# Designing a minibinder for a bacterial S4 domain protein

The target is a bacterial RNA-binding S4 domain-containing protein.

Target sequence: METIKLRETDEFIKLGQALKAAGLVESGVEAKEVIQDGMVTVNGEVDTRRGRKLYPGDTASFDGQEIKIEK

Starting binder sequence: PSKEEIYEAAAKIFIEENRALIDALVEELEGVEEYDDDYVFNILMARAEKFYKENKSLAGGIPEEDFADKIAQLAGDVFARDLEERRAALQ

This is the structural model for those sequences.
Amino acid sequence: METIKLRETDEFIKLGQALKAAGLVESGVEAKEVIQDGMVTVNGEVDTRRGRKLYPGDTASFDGQEIKIEK
Amino acid sequence: PSKEEIYEAAAKIFIEENRALIDALVEELEGVEEYDDDYVFNILMARAEKFYKENKSLAGGIPEEDFADKIAQLAGDVFARDLEERRAALQ
């Protein structure tokens, strides 16, 4: 499980940015493709929105790897 | 109308209203071999969120987050097509 710790001034990170920041994809284009193809879940449900806001406590999953968002 | 019909109609209006912005992004990036795709998406997403707030009747009850994300995606597809077309013309 990878953890993304939000900066104190940030309320959220977007799903595509989170995948890239956690190293699960190499680029924003790859993030867009895998998200739009339905390969990514947020809190156990498929989410195809690249701009989905992830708040502290949210979990995203791709390719058997999980990301947890923390403050 | 279906969600697809709503998105298609709204995207058409959004792209028309923001043609200058899309054209400016294409012009900015036509000579850049590698650019951050998130740069374009974040700009279009911010505009799509504003568009939603100003045109709620066009969203047909679709939540802001779903609507704005889809509109930004569709406008991004137009940007990418225009950029590729511009680059081909420069060769």

All structures and binding effects described here are computed predictions that only experiments could confirm.

## 1. Met45→Phe

What does Met45→Phe, in the binder's second helix, do to the design?

Prediction: It scores above the starting sequence and becomes the parent sequence. Methionine only grazes target Lys14, whereas phenylalanine packs against it. The flat ring probably offers a better surface for the hydrocarbon part of the lysine.

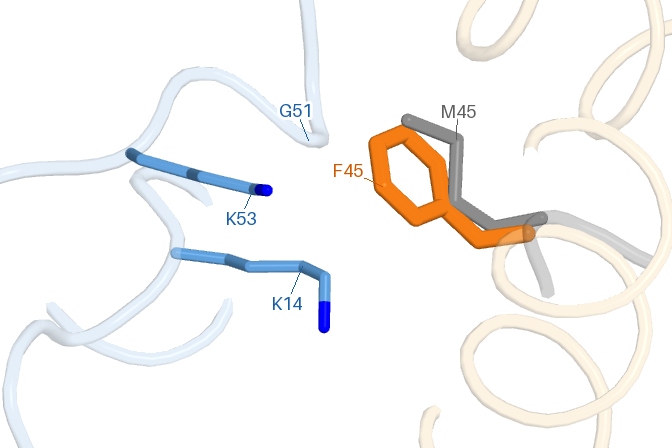
Met45→Phe near target Lys14, Gly51 and Lys53, with the old side chain gray, the new one orange and target residues blue. These views use one predicted model apiece and draw its polar contacts as dashes; a bond that most other predictions lack is treated as absent in the text.

## 2. Phe45→Leu and Asp77→Glu

How does the binder fare with Phe45→Leu, joined by Asp77→Glu in helix 3?

Prediction: This design scores below the parent sequence. Leucine still rests against target Lys14, but Glu77 loses the aspartate's salt bridge to target Lys32, and binder Glu49 loses its own to target Lys53. Either mutation could be responsible, and neither is kept.

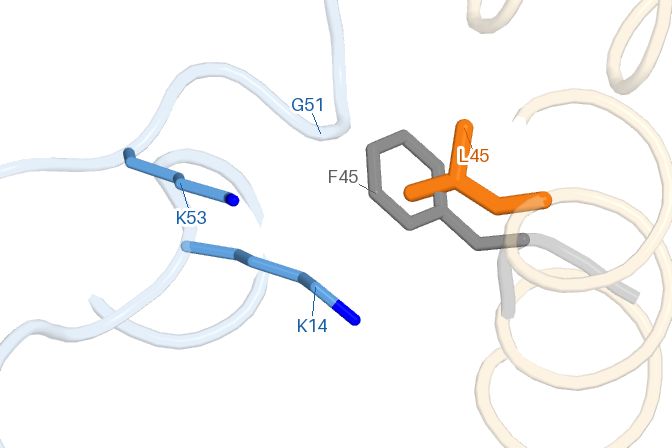
Phe45→Leu near target Lys14, Gly51 and Lys53.

## 3. Gln73→Glu

What happens when Gln73→Glu adds a negative charge to binder helix 3?

Prediction: The design scores about level with the parent sequence, so Gln73 stays. Glutamine packs against target Gln36 and hydrogen-bonds to it, while glutamate leans on target Lys32 instead. The loss and gain may cancel.

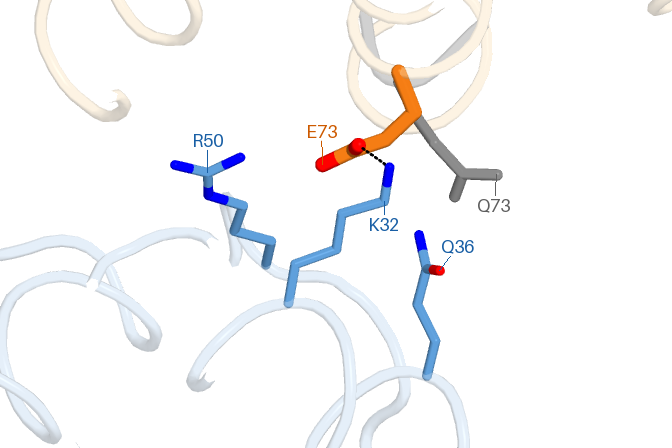
Gln73→Glu with target Lys32, Gln36 and Arg50.

## 4. Phe41→Tyr

What is the effect of Phe41→Tyr, which adds a hydroxyl in binder helix 2?

Prediction: Tyrosine scores below the parent sequence, and Phe41 remains. Both rings lie against target Arg50 and Gly51. Tyrosine adds a hydrogen bond to the Gly51 backbone, and binder Glu65 gains contact with target Lys53, so the contacts do not explain the drop.

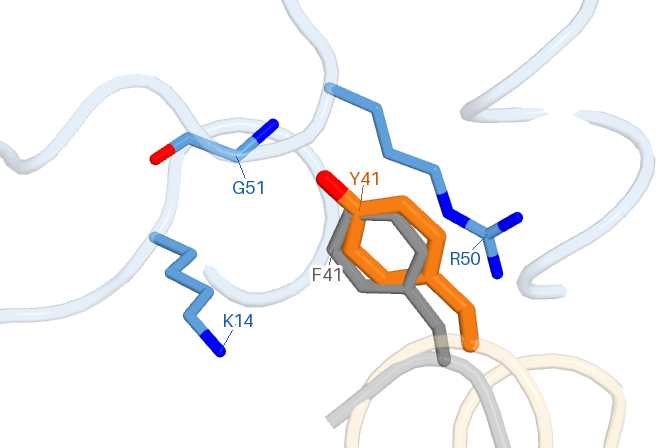
Phe41→Tyr beside target Lys14, Arg50 and Gly51.

## 5. Asp37→Ala

Where does Asp37→Ala, in binder helix 2, leave the design?

Prediction: It scores far below the parent sequence and is dropped. Asp37 sits against target Val29 and forms a salt bridge with target Arg50. With alanine, the binder cannot be placed reliably, suggesting that this charge pair helps anchor it.

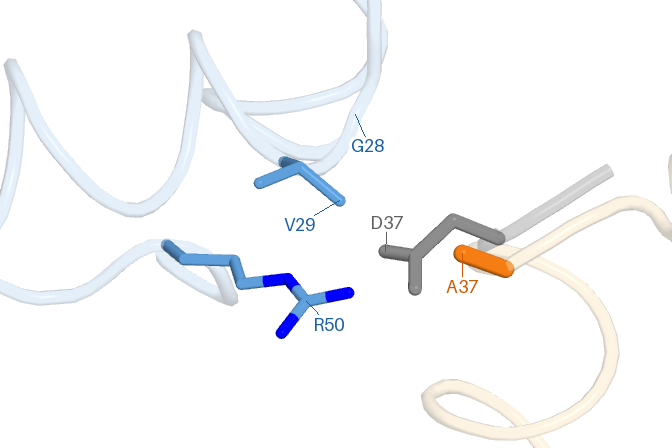
Asp37→Ala with target Gly28, Val29 and Arg50.

## 6. Glu17→Arg and Asp69→Asn

What follows from combining Glu17→Arg in binder helix 1 with Asp69→Asn in helix 3?

Prediction: The pair scores above the parent sequence, and both mutations carry forward. Position 17 has no lasting target contact either way. Asn69 keeps the aspartate's packing against target Arg49 and hydrogen bond to the target Gly51 backbone, loses the bond to the target Arg50 backbone, and adds packing against Gly51.

Elsewhere, binder Glu65 gains packing against target Arg52 and a hydrogen bond to the target Lys53 backbone, while binder Asn42 loses its hydrogen bond to target Lys14. This rearrangement may help, but neither mutation can be credited alone.

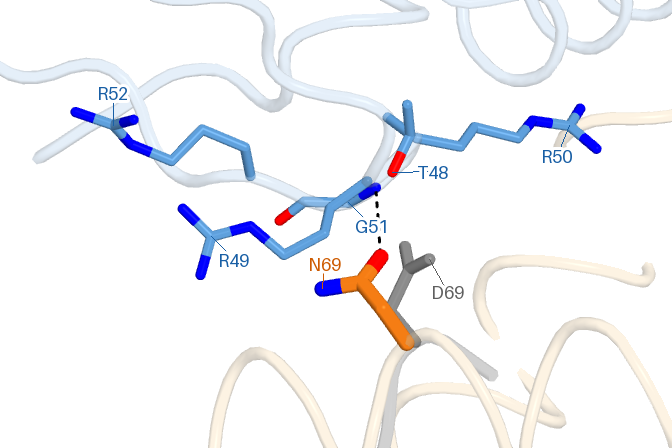
Asp69→Asn beside target residues Thr48 through Arg52.

## 7. Asp37→Trp and Asp66→Glu

How does the binder respond to Asp37→Trp in helix 2 with Asp66→Glu in helix 3?

Prediction: The result scores far below the parent sequence, which stands. No dependable binding arrangement emerges. The original aspartates pair with target Arg50 and Arg49, respectively. Losing the charge at 37 is a plausible cause, as in design 5, though the longer Glu66 may contribute.

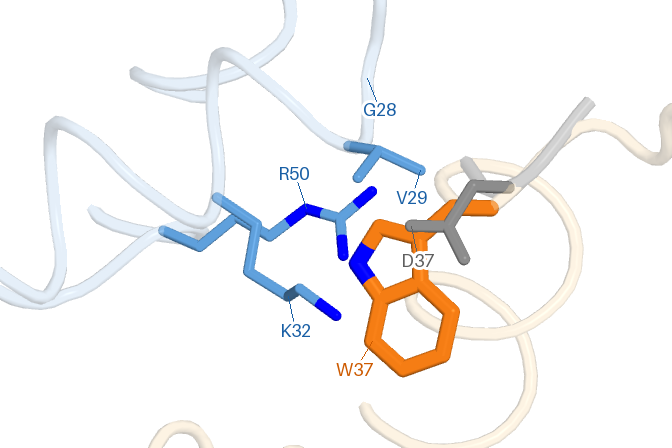
Asp37→Trp, laid onto the earlier design's pose, with target Val29, Lys32 and Arg50.

## 8. Pro1→Met and Ala68→Val

What comes of Pro1→Met at the binder's N-terminus together with Ala68→Val in helix 3?

Prediction: This design scores above the parent sequence and replaces it. Neither position holds a steady contact with the target before or after, so the contacts leave the gain unexplained. An effect on the binder's own fold is possible.

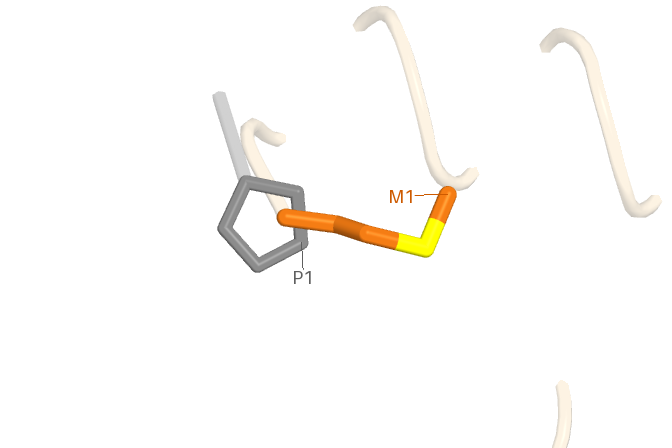
Pro1→Met, with no target residue near enough to draw.

## 9. Glu49→His and Asn69→Tyr

What if the binder takes Glu49→His in helix 2 and Asn69→Tyr in helix 3?

Prediction: Together they score far below the parent sequence and are discarded. The binder's placement becomes uncertain. Histidine is probably a poor substitute in Glu49's salt bridge to target Lys53, and tyrosine may be too large for Asn69's place against target Arg49 and Gly51.

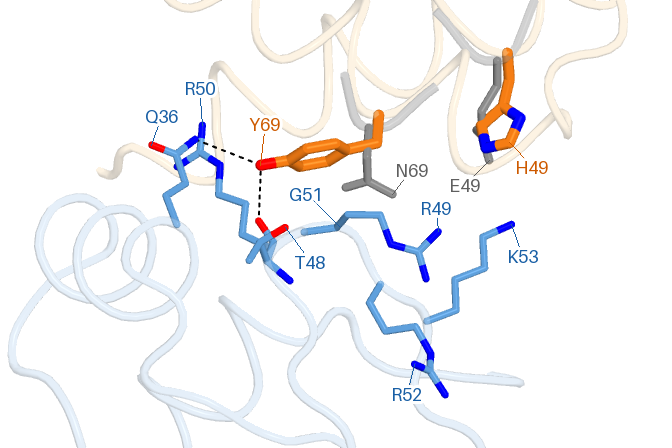
Asn69→Tyr and Glu49→His with target Gln36 and Thr48 through Lys53.

## 10. Asp66→Glu and Asn69→Asp

How do Asp66→Glu and the reversal Asn69→Asp play out in binder helix 3?

Prediction: The design scores below the parent sequence and is set aside. Asp66's salt bridge to target Arg49 dwindles to a glancing contact, perhaps because glutamate's extra length misplaces the charge. Asp69 resumes its earlier contacts, and binder Glu65 loses hold of target Arg49, Arg52 and Lys53. New hydrogen bonds from binder Asp37 to the backbone of target Gly28 and Val29 apparently do not compensate.

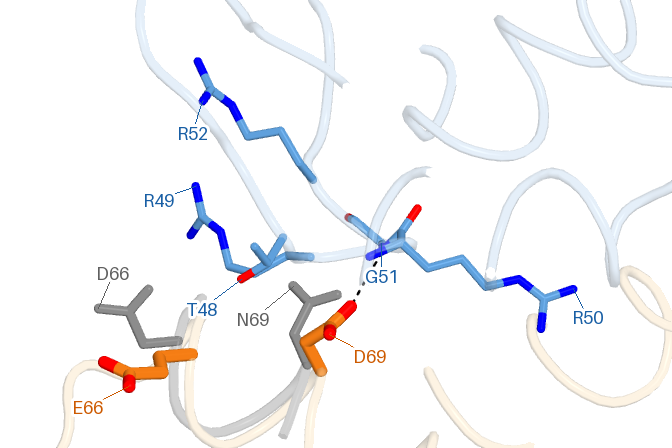
Asn69→Asp and Asp66→Glu beside target residues Thr48 through Arg52.

## 11. Asp36→Trp and Asp38→Ser

What happens with Asp36→Trp in a binder loop and Asp38→Ser in helix 2?

Prediction: This combination scores far below the parent sequence and is not kept. Both aspartates form salt bridges with target Lys20, and Asp38 also pairs with target Arg50. Trp36 finds no stable partner, while Ser38 only brushes target Gly28 and Arg50. Lost charge pairing is the likely cost.

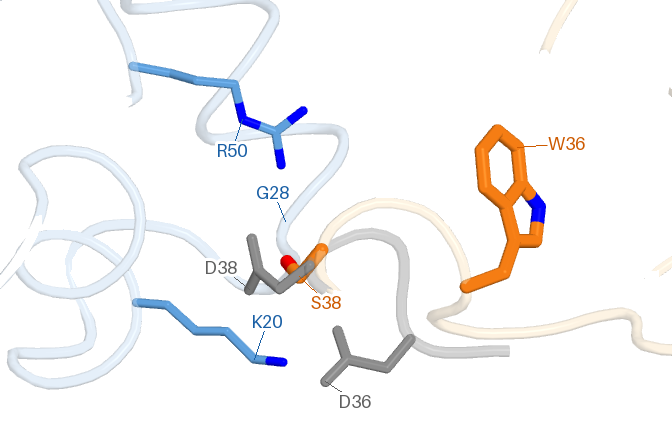
Asp38→Ser and Asp36→Trp near target Lys20, Gly28 and Arg50.

## 12. Asp37→Gln and Asn69→Leu

How does a binder carrying Asp37→Gln in helix 2 and Asn69→Leu in helix 3 compare?

Prediction: It scores far below the parent sequence, which is retained. The complex cannot be modelled with confidence. Glutamine lacks the charge that pairs with target Arg50, and leucine's side chain cannot hydrogen-bond to target Gly51. Either loss could matter.

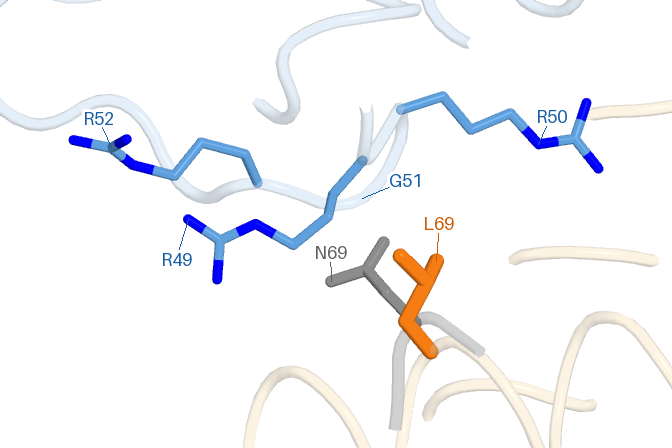
Asn69→Leu with target Arg49, Arg50, Gly51 and Arg52.

## 13. Asp38→Trp and Asn69→Gln

What do larger side chains do in the same binder helices, with Asp38→Trp and Asn69→Gln?

Prediction: The design scores far below the parent sequence and goes no further. Its position on the target is unresolved. Tryptophan cannot reproduce Asp38's salt bridges to target Lys20 and Arg50, and glutamine may overreach Asn69's backbone partner, target Gly51.

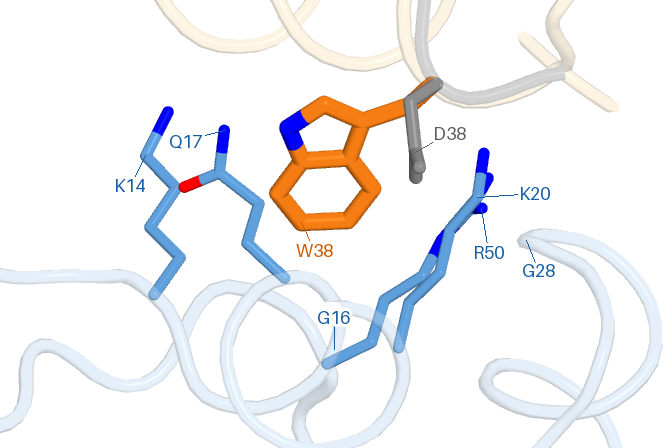
Asp38→Trp with target residues including Gln17, Lys20 and Arg50.

## 14. Asp38→Ser

What does the binder mutation Asp38→Ser do by itself?

Prediction: Serine scores far below the parent sequence, so Asp38 stays. Salt bridges to target Lys20 and Arg50 give way to faint contact with target Gly28 and Arg50. This mutation could therefore account for the drop in design 11, leaving the importance of binder Asp36 unsettled.

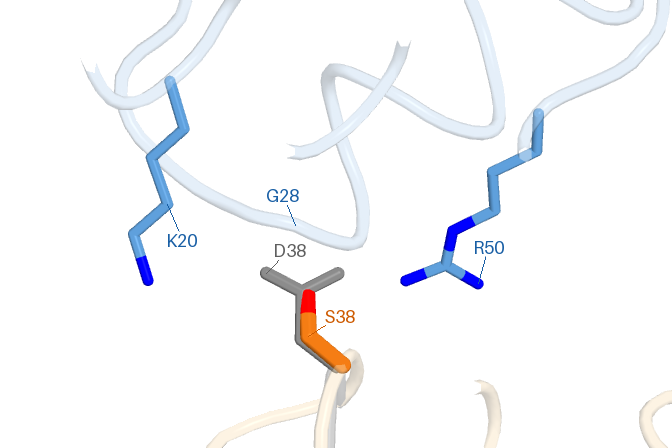
Asp38→Ser near target Lys20, Gly28 and Arg50.

## 15. Glu65→Lys

How does the charge reversal Glu65→Lys in binder helix 3 turn out?

Prediction: The reversal scores far below the parent sequence and is rejected. Glu65 nestles against target Arg49 and Arg52 and hydrogen-bonds to the target Lys53 backbone. Lysine yields no convincing bound structure, plausibly because these positive neighbors repel it.

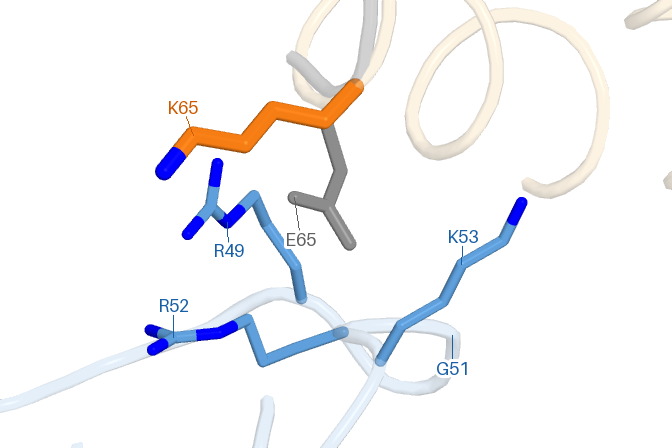
Glu65→Lys, laid onto the earlier design's pose, with target Arg49, Arg52 and Lys53.

## 16. Phe41→Thr and Glu49→Leu

What results from Phe41→Thr and Glu49→Leu, both in binder helix 2?

Prediction: The pair scores far below the parent sequence, and neither is adopted. How this binder would dock is unclear. Threonine probably cannot cover target Arg50 and Gly51 as the ring does, and leucine cannot form Glu49's salt bridge with target Lys53. Their separate costs are unknown.

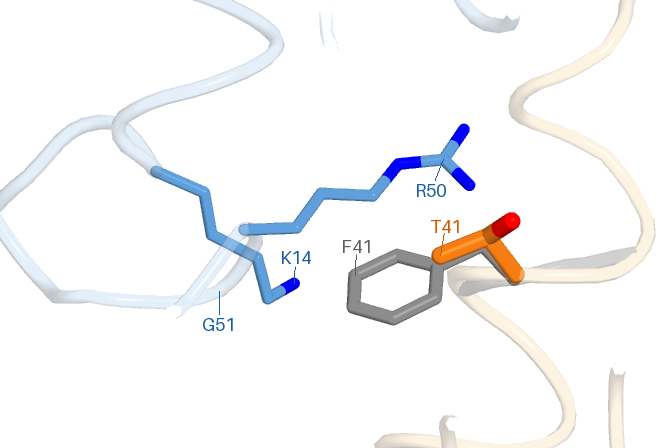
Phe41→Thr, laid onto the earlier design's pose, with target Lys14, Arg50 and Gly51.

## What the target wants from a binder

Design 8 is the best overall, carrying Pro1→Met, Glu17→Arg, Met45→Phe, Ala68→Val and Asp69→Asn. It scores far above the starting sequence, and its interface is predicted with confidence.

Final binder sequence: MSKEEIYEAAAKIFIERNRALIDALVEELEGVEEYDDDYVFNILFARAEKFYKENKSLAGGIPEEDFVNKIAQLAGDVFARDLEERRAALQ

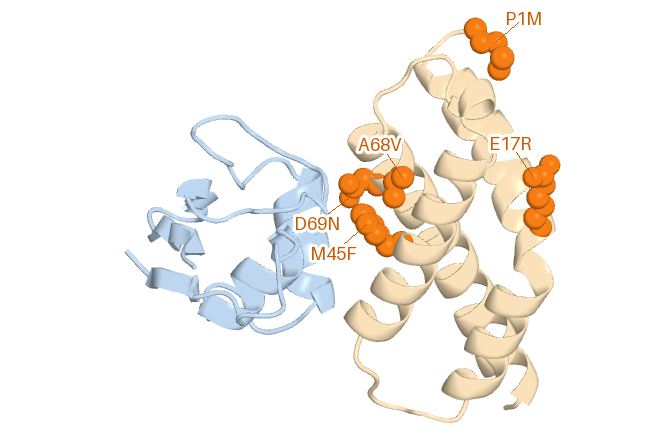
The final complex, with the target pale blue, the binder pale orange and side chains that differ from the start as orange spheres.

The predictions favor an acidic binder face against this lysine- and arginine-rich site. The clearest cases are binder Asp37 at target Arg50, Asp38 at target Lys20 and Arg50, and Glu65 at target Arg49, Arg52 and Lys53. Binder Asp36, Glu49 and Asp66 add salt bridges to target Lys20, Lys53 and Arg49, respectively, though none is tested alone.

Among the binder's uncharged contacts, the predictions favor phenylalanine at 41 and 45, covering target Lys14, Arg50 and Gly51. A compact asparagine at 69 appears to suit the target loop, although that evidence comes from paired mutations. Position 73 accepts glutamine or glutamate.

Designs are predicted to do best when they avoid removing the acids at 37 and 38, placing a positive charge at 65 or adding a hydroxyl to Phe41. More tentatively, they should also avoid larger side chains at 66 and 69.